Engineer: How does a small helical binder grip a surface where aromatic rings and alanines lie among charged side chains? It has to cover nonpolar patches without stranding a charge away from water. The target is the hemerythrin HHE cation binding domain protein from Anaerotruncus colihominis.

Target sequence: MVIFSWEPKLELGIELLDRQHRELIKAINAFFISYKCRDDIQKVSECLDFLNHYTLYHFQAEEAFQVRYDYPLYRDHQAKHNYLGTQLKFHSTALEASRFAPEKMDDFHKYLQTWILEHLLEDDLKFAEFVKEAGMQHALKDE

Starting minibinder: MIDIEELDEEFEEFIEEMMEKFGEYFDLESLRKDYRILVREFGGNSSLLRFLFRFFREFRRRR

The predicted pose of the binder on its target:
């Protein structure tokens, strides 16, 4: 089952951010698809490991640009990333320890739904609007 | 200071691993585009590029 679909309302209009958000959604879906197929628990664990690493990569990349461009809400944004990262680690540890028990999978799914709605659609949108208002979109494009 | 040529090599090995493990799930050209932007904007002297170097190495396949 595809848990999260890319939809136009997720587009922020900043090429780098939109690409990373698409890859985040793909990583999330790869994890849940690997679990649903249950052919190989090692594969499920590898998908989770990639999701964790890619999430931290996205946070680090976004924060680096926020610092570089003096984003006024950088500290608030970083605090949200720290909270989300802590929760991601908590859920990932519980998933591995329980060998992906259905209860823990449900908890993780709810966490990811909240994360998408609250972070990608609100916090990252604020940063995207700042980038556009400052005329810095070109620094975030592949050219 | 990170040597950009060494970082490029780690990135290419990471891409090969991604293709092998996850090629059916990901757009690997997107990862290349992001990598090019990050190296262009931050060069070899940033905590982000040190993070990327560790990230690519740690994700690389283990036996």

Analyst: All structures and outcomes here are computed, with each verdict resting on how a predicted interface scores and none on an assay.

Engineer: The starting binder is our working design. What comes of Asp27→Phe/Asp34→Glu/Leu38→His, in its first loop and helix 2?

Analyst: The trial is predicted to be strongly deleterious, and the binder has no reliable placement. Originally, Asp27 sits near the like charge of target Glu23, Asp34 forms a salt bridge with target Arg19, and Leu38 rests against target Tyr57, Ala61 and Phe65. Polar histidine may suit that nonpolar patch poorly, though no edit is isolated.

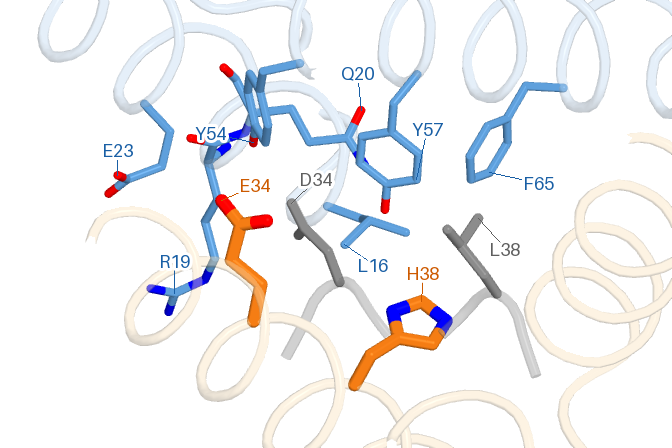
Asp34→Glu and Leu38→His, with old side chains in gray, new ones in orange, and target residues including Arg19, Tyr57 and Phe65 in blue. Each close-up shows one of several predicted models, with close polar atoms joined by dashes; only those that persist from model to model count as bonds in the text.

Engineer: And Lys21→Arg alone, in helix 1?

Analyst: It is predicted to be neutral and is not kept. Arginine preserves the backbone hydrogen bond to target Lys43 and adds a salt bridge to target Glu46. Competition from water may leave that pair with little net value.

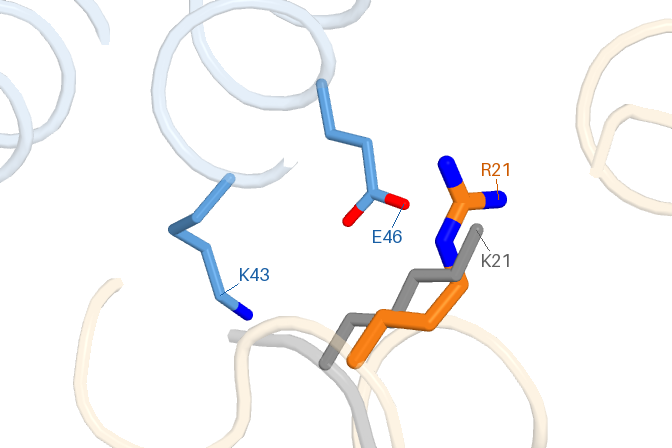
Lys21→Arg beside target Lys43 and Glu46.

Engineer: What about Asp34→Lys/Leu48→Phe, in helices 2 and 3?

Analyst: Predicted affinity is far lower, with no trustworthy bound structure. Lysine puts a positive charge where aspartate paired with target Arg19, while phenylalanine adds bulk where leucine met target Gln60, Ala61 and Ala64. Repulsion and crowding are both plausible.

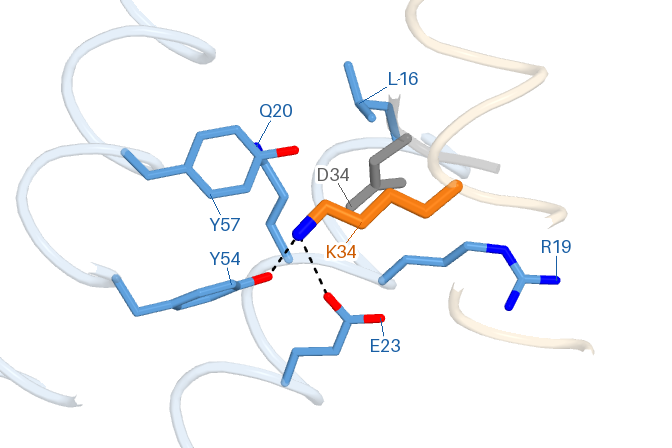
Asp34→Lys with target Leu16, Arg19, Gln20 and Tyr57.

Engineer: How does Arg36→Val/Leu38→Gln/Phe42→Lys fare, all in helix 2?

Analyst: It scores far below the working design, and its binding mode is uncertain. Valine cannot replace Arg36's salt bridge to target Asp142. Leu38 and Phe42 both covered target Phe65, so polar replacements probably cost hydrophobic burial, and lysine might also repel target Arg68.

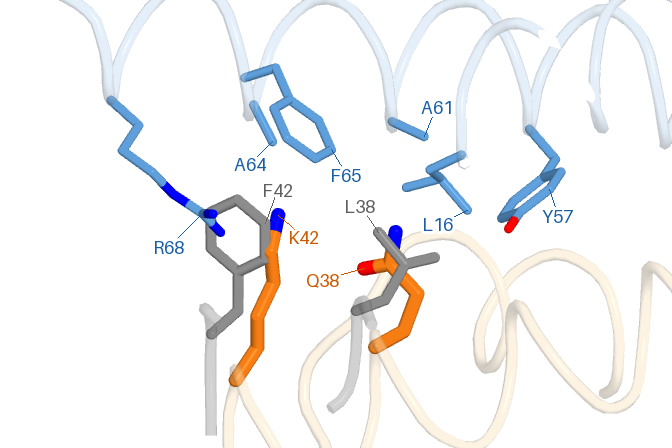
Phe42→Lys and Leu38→Gln with target Tyr57, Phe65 and Arg68.

Engineer: Take Lys21→Gln/Tyr25→Gln/Leu52→Tyr, across helices 1 and 3.

Analyst: That is inferior by the score. Gln21 retains the backbone bond to target Lys43, and Tyr52 meets target Tyr57 as leucine did. But Tyr25 lay against target Ala30 and Lys43, whereas glutamine only grazes that region. Binder Leu48 also leaves target Ala64, so looser packing may be responsible.

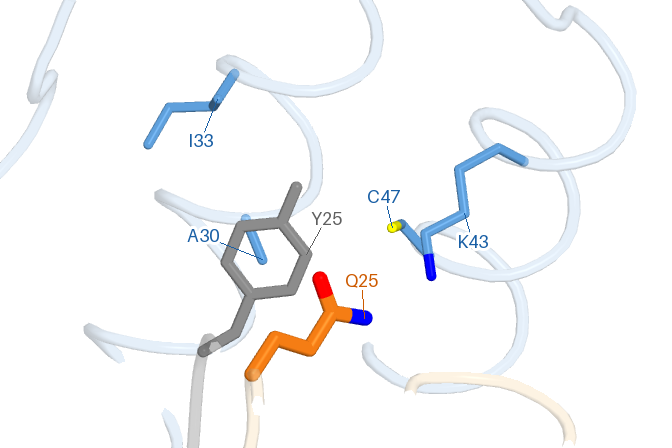
Tyr25→Gln with target Ala30, Lys43 and Cys47.

Engineer: In the same helices, what does Lys21→Phe/Phe22→Gln/Phe59→Met do?

Analyst: It scores about level, so the working design stays. Phe22 touched target Glu46, Cys47 and Phe50, and glutamine keeps only Cys47. Meanwhile Phe21 trades its backbone bond for packing against target Glu46, and Met59 reaches target Asp49 as well as Phe50. Gains and losses may cancel.

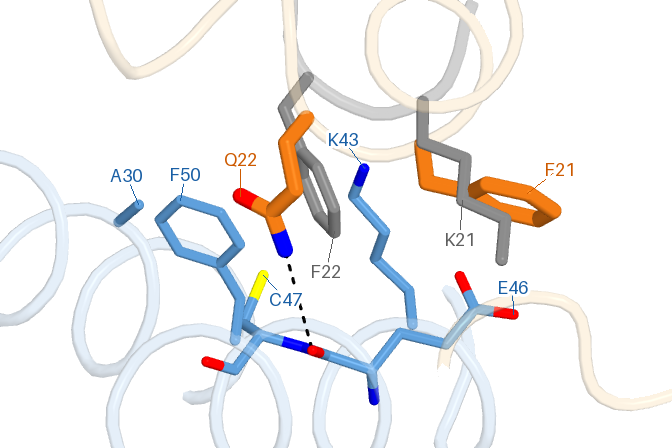
Phe22→Gln and Lys21→Phe with target Glu46, Cys47 and Phe50.

Engineer: And Phe51→Leu by itself, in helix 3?

Analyst: Predicted affinity is essentially unchanged, and the edit is set aside. The ring spanned target Leu56, Tyr57 and Gln60, while leucine just brushes Gln60. Binder Asp34 gains a hydrogen bond to target Tyr57. An aromatic at position 51 appears dispensable.

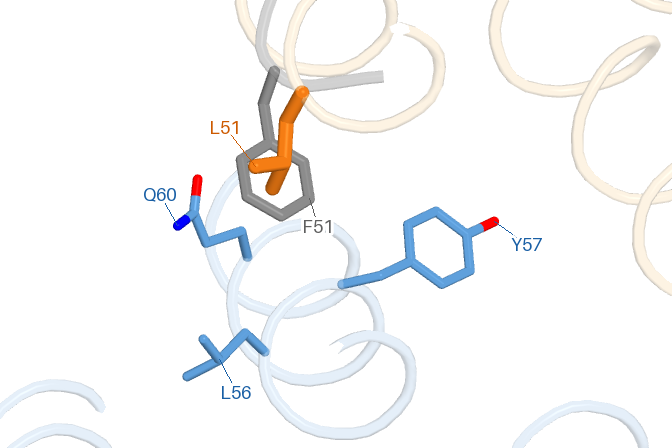
Phe51→Leu with target Leu56, Tyr57 and Gln60.

Engineer: What happens with Phe26→Tyr/Leu48→Val/Glu58→Ala, in the first loop and helix 3?

Analyst: The set is predicted to be beneficial and becomes the working design. Tyr26 keeps the ring's contacts with target Ala27 and Phe50 and adds Ala30. Val48 still fits against target Ala61 and Ala64. Ala58 meets target His53, where glutamate had no stable contact, and binder Asp34 hydrogen-bonds to target Tyr57. A closer overall fit is plausible, but the credit cannot be divided.

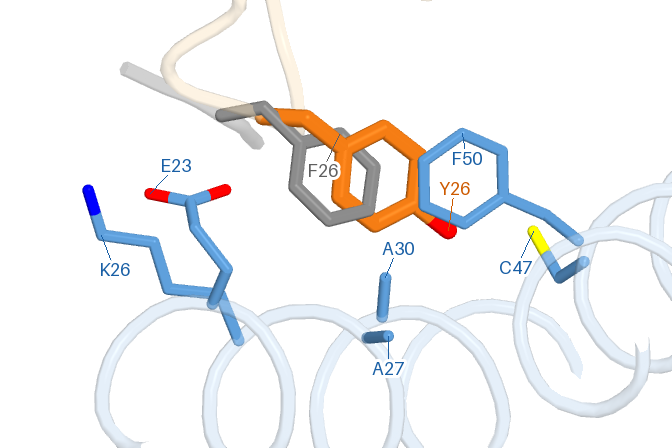
Phe26→Tyr with target Ala27, Ala30 and Phe50.

Engineer: From there, what about Ile37→Val/Leu52→Pro, in helices 2 and 3?

Analyst: It scores far below the working design. Valine loses isoleucine's light contacts with target Leu16 and Leu140. Pro52 still touches target Tyr57, but binder Val48 leaves target Ala61 and Ala64, and binder Phe51 leaves target Leu56. Proline lacks a backbone amide hydrogen and may distort helix 3.

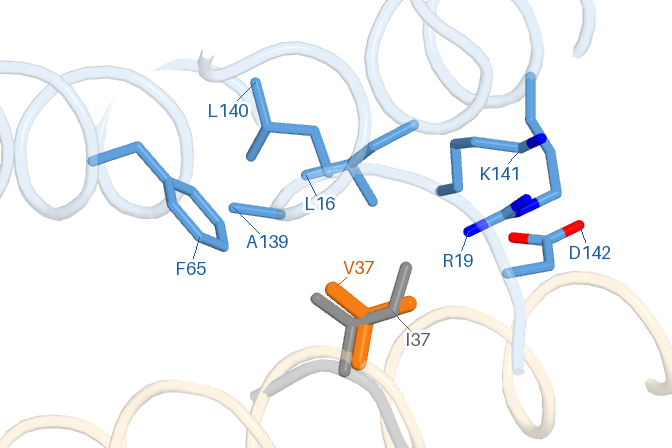
Ile37→Val with target Leu16, Phe65 and Leu140.

Engineer: How about Ile37→Asn/Arg40→Lys/Glu41→Phe, along helix 2?

Analyst: Predicted affinity is much lower. Asn37 hydrogen-bonds to target Asp142, but Lys40 drops arginine's bond to the backbone of target Ala139. Phe41 stays against target Phe65 while losing glutamate's salt bridge to target Arg68 and hydrogen bond to target Tyr69. The new contacts apparently cannot replace that polar network.

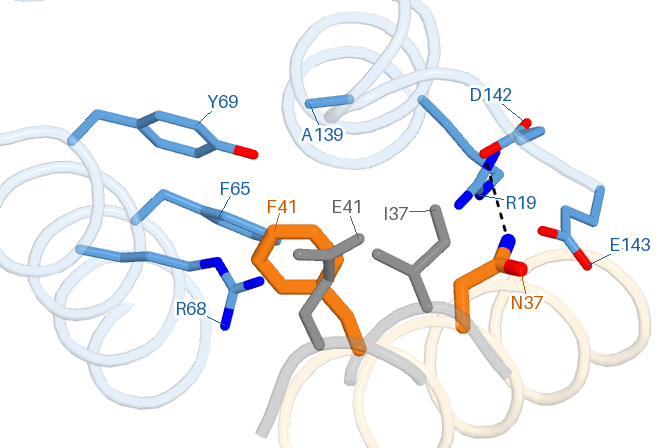
Glu41→Phe and Ile37→Asn with target Phe65, Arg68, Tyr69 and Asp142.

Engineer: And Lys33→Glu/Ile37→Glu, on that same helix?

Analyst: The pair is predicted to be deleterious. Glu37 gains a salt bridge with target Arg19, but reversing the charge at binder position 33 removes the bridge to target Asp142. Two added carboxylates near that aspartate may cost more than the new pairing returns.

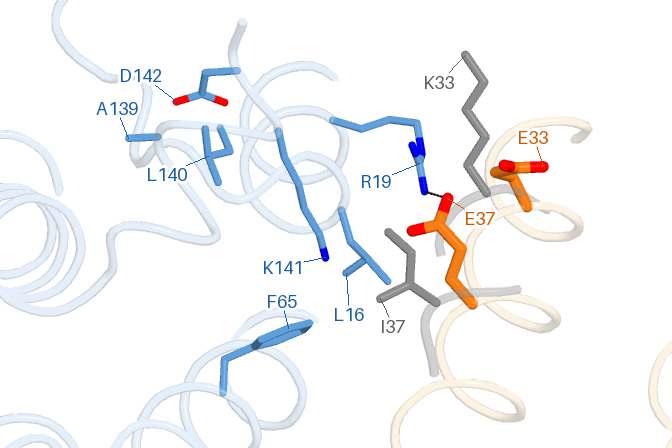
Ile37→Glu and Lys33→Glu with target Leu16, Arg19 and Asp142.

Engineer: Where does Phe22→Ile/Tyr25→Gly/Ile37→Val land, in helices 1 and 2?

Analyst: It scores below the working design. Ile22 contacts target Glu46, Cys47 and Phe50, where phenylalanine now only skims Phe50. However, Gly25 gives up tyrosine's packing against target Lys43, and Val37 again falls short of target Leu16 and Leu140. Flexible glycine could also loosen helix 1.

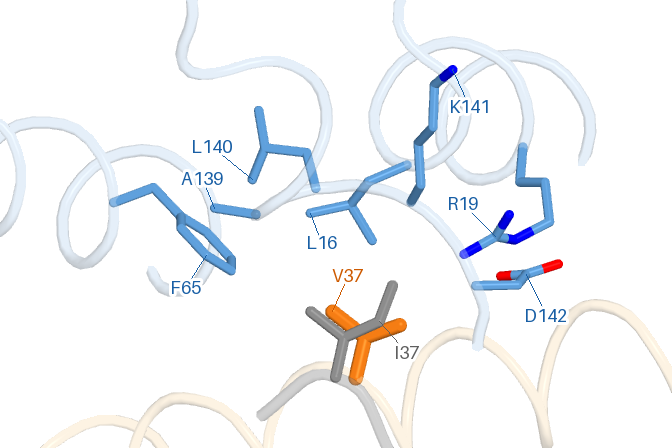
Ile37→Val amid target Leu16, Arg19, Phe65 and Leu140.

Engineer: What does Lys33→Trp/Leu38→Tyr/Glu41→Tyr do in helix 2?

Analyst: It is inferior by the score. Tyr38 keeps leucine's partners and adds contacts, including hydrogen bonds to target Gln20 and Tyr57. Yet Trp33 forfeits the salt bridge to target Asp142, and Tyr41 the one to target Arg68. The lost charge pairs may outweigh the added aromatic surface.

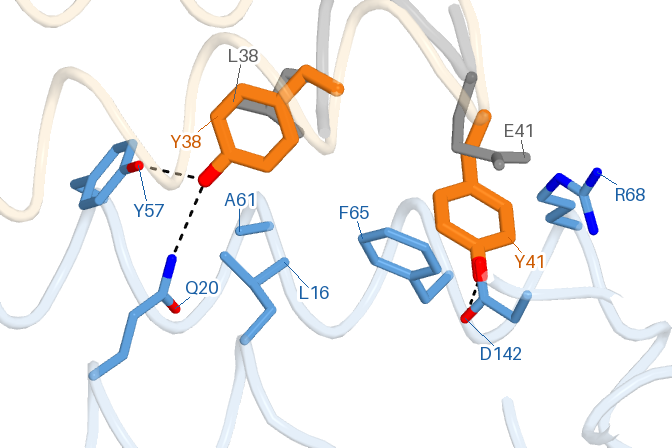
Glu41→Tyr and Leu38→Tyr with target Gln20, Tyr57, Phe65 and Arg68.

Engineer: Consider Tyr26→Phe/Ile37→Arg/Phe42→Leu, in the first loop and helix 2.

Analyst: That is predicted to be strongly deleterious. Phe26 loses target Ala30, Leu42 loses target Ala64, and Arg37 contacts only target Leu16. Binder Asp34 also sheds its hydrogen bonds to target Gln20 and Tyr57, and binder Glu41 its bridge to target Arg68, suggesting that helix 2 sits differently.

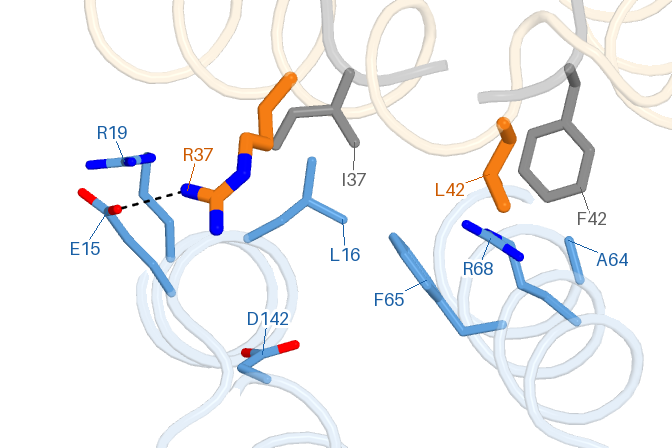
Ile37→Arg and Phe42→Leu with target Leu16, Ala64, Phe65 and Arg68.

Engineer: And Ser47→Pro, early in helix 3?

Analyst: Predicted affinity is higher, and proline joins the working design. Neither residue makes a lasting contact with the target, so contacts do not explain this. Proline is often tolerated in a helix's first turn, where its rigidity might help set the binder's shape.

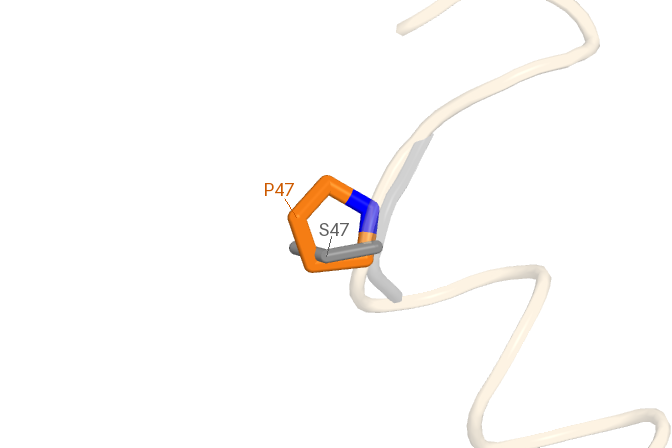
Ser47→Pro, with no target residue near enough to draw.

Engineer: What follows from Ile37→Asn/Leu52→Val, in helices 2 and 3?

Analyst: It is far inferior by the score, and no dependable complex emerges. In the working design, Ile37 nestles against target Phe65 and Leu140 through Asp142, while Leu52 lies on target Tyr57. Making one polar and shortening the other could weaken both nonpolar contacts.

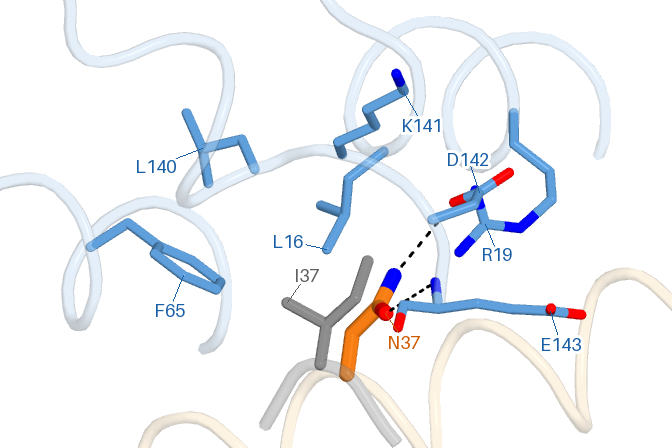
Ile37→Asn with target Phe65, Leu140, Lys141 and Asp142.

Engineer: How does Phe51→Thr/Phe59→Met fare, within helix 3?

Analyst: It scores above the working design, and both edits carry forward. Thr51 gives up target Leu56 but stays against Tyr57 and Gln60, hydrogen-bonding to the latter. Met59 keeps target Asp49 and Phe50 while releasing His53. Binder Arg62 gains hydrogen bonds to target Ser45 and the Gln42 backbone, and binder Lys33 pairs with target Asp142. Smaller side chains may let these polar partners meet.

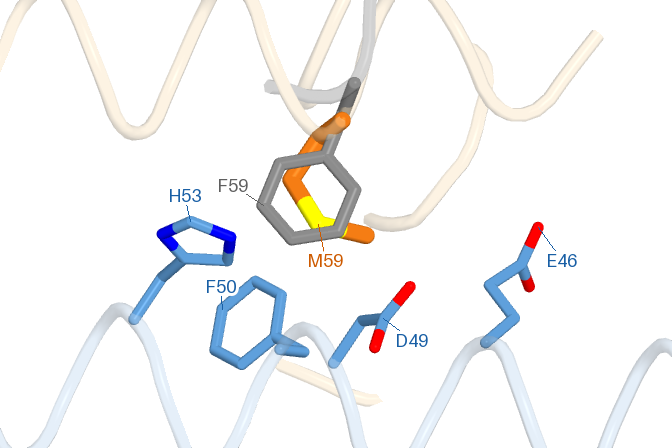
Phe59→Met with target Asp49, Phe50 and His53.

Engineer: What about Lys21→Arg/Tyr25→Leu/Ser30→Gly, in helices 1 and 2?

Analyst: The combination is superior by the score and is kept. Arg21 forms a salt bridge with target Glu46, where lysine now has no steady partner. Leu25 replaces tyrosine's packing against target Lys43 with light contacts to Lys26, Lys43 and Cys47. Gly30 exchanges serine's packing against target Arg19 for a backbone hydrogen bond. Since Lys21→Arg alone is neutral in the starting binder, the gain may depend on its companions or the changed background.

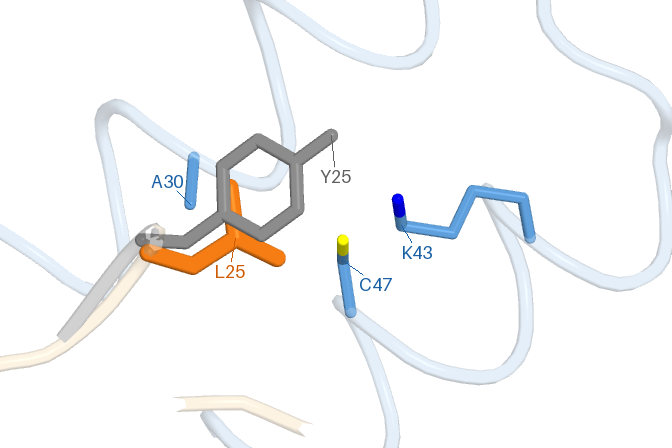
Tyr25→Leu with target Ala30, Lys43 and Cys47.

Engineer: Which design is best overall?

Analyst: This working design, which scores far above the start and has a confidently predicted interface. It carries Lys21→Arg/Tyr25→Leu/Phe26→Tyr/Ser30→Gly/Ser47→Pro/Leu48→Val/Phe51→Thr/Glu58→Ala/Phe59→Met.

Its sequence: MIDIEELDEEFEEFIEEMMERFGELYDLEGLRKDYRILVREFGGNSPVLRTLFRFFRAMRRRR

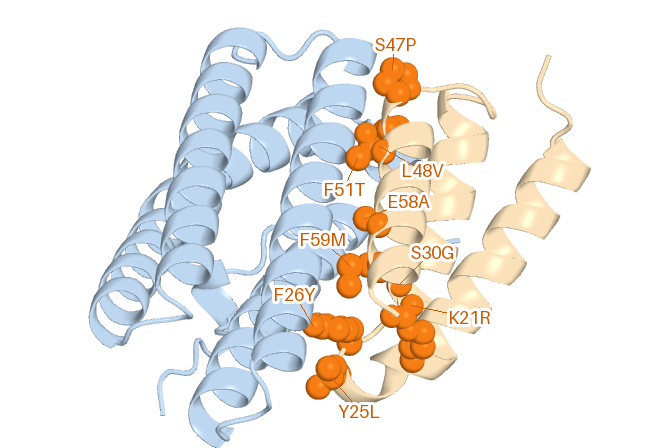
The whole final complex, with the target pale blue, the binder pale orange, and side chains that differ from the start as orange spheres.

Engineer: So what does this target want from a binder?

Analyst: The predictions favor a nonpolar center bordered by matched charges. Binder Ile37, Leu38 and Phe42 cover target Phe65, binder Leu38, Val48 and Leu52 surround target Tyr57, and binder Met18, Tyr26, Phe55 and Met59 gather around target Phe50. Around these, the favored pattern has acids at binder positions 34 and 41 for target Arg19 and Arg68, a base at 33 for target Asp142, and arginine at 40 for the backbone of target Ala139.

In helix 3, the predictions favor proline at 47 and modest side chains at 48, 51 and 58, and no ring is needed at 51 or 59. They disfavor polar replacements at 37, 38 or 42, giving up helix 2's salt bridges, and swapping Leu52 for a ring, a shorter branch or proline. Most of these preferences are inferred from grouped edits, and only Ser47→Pro shows a predicted gain on its own.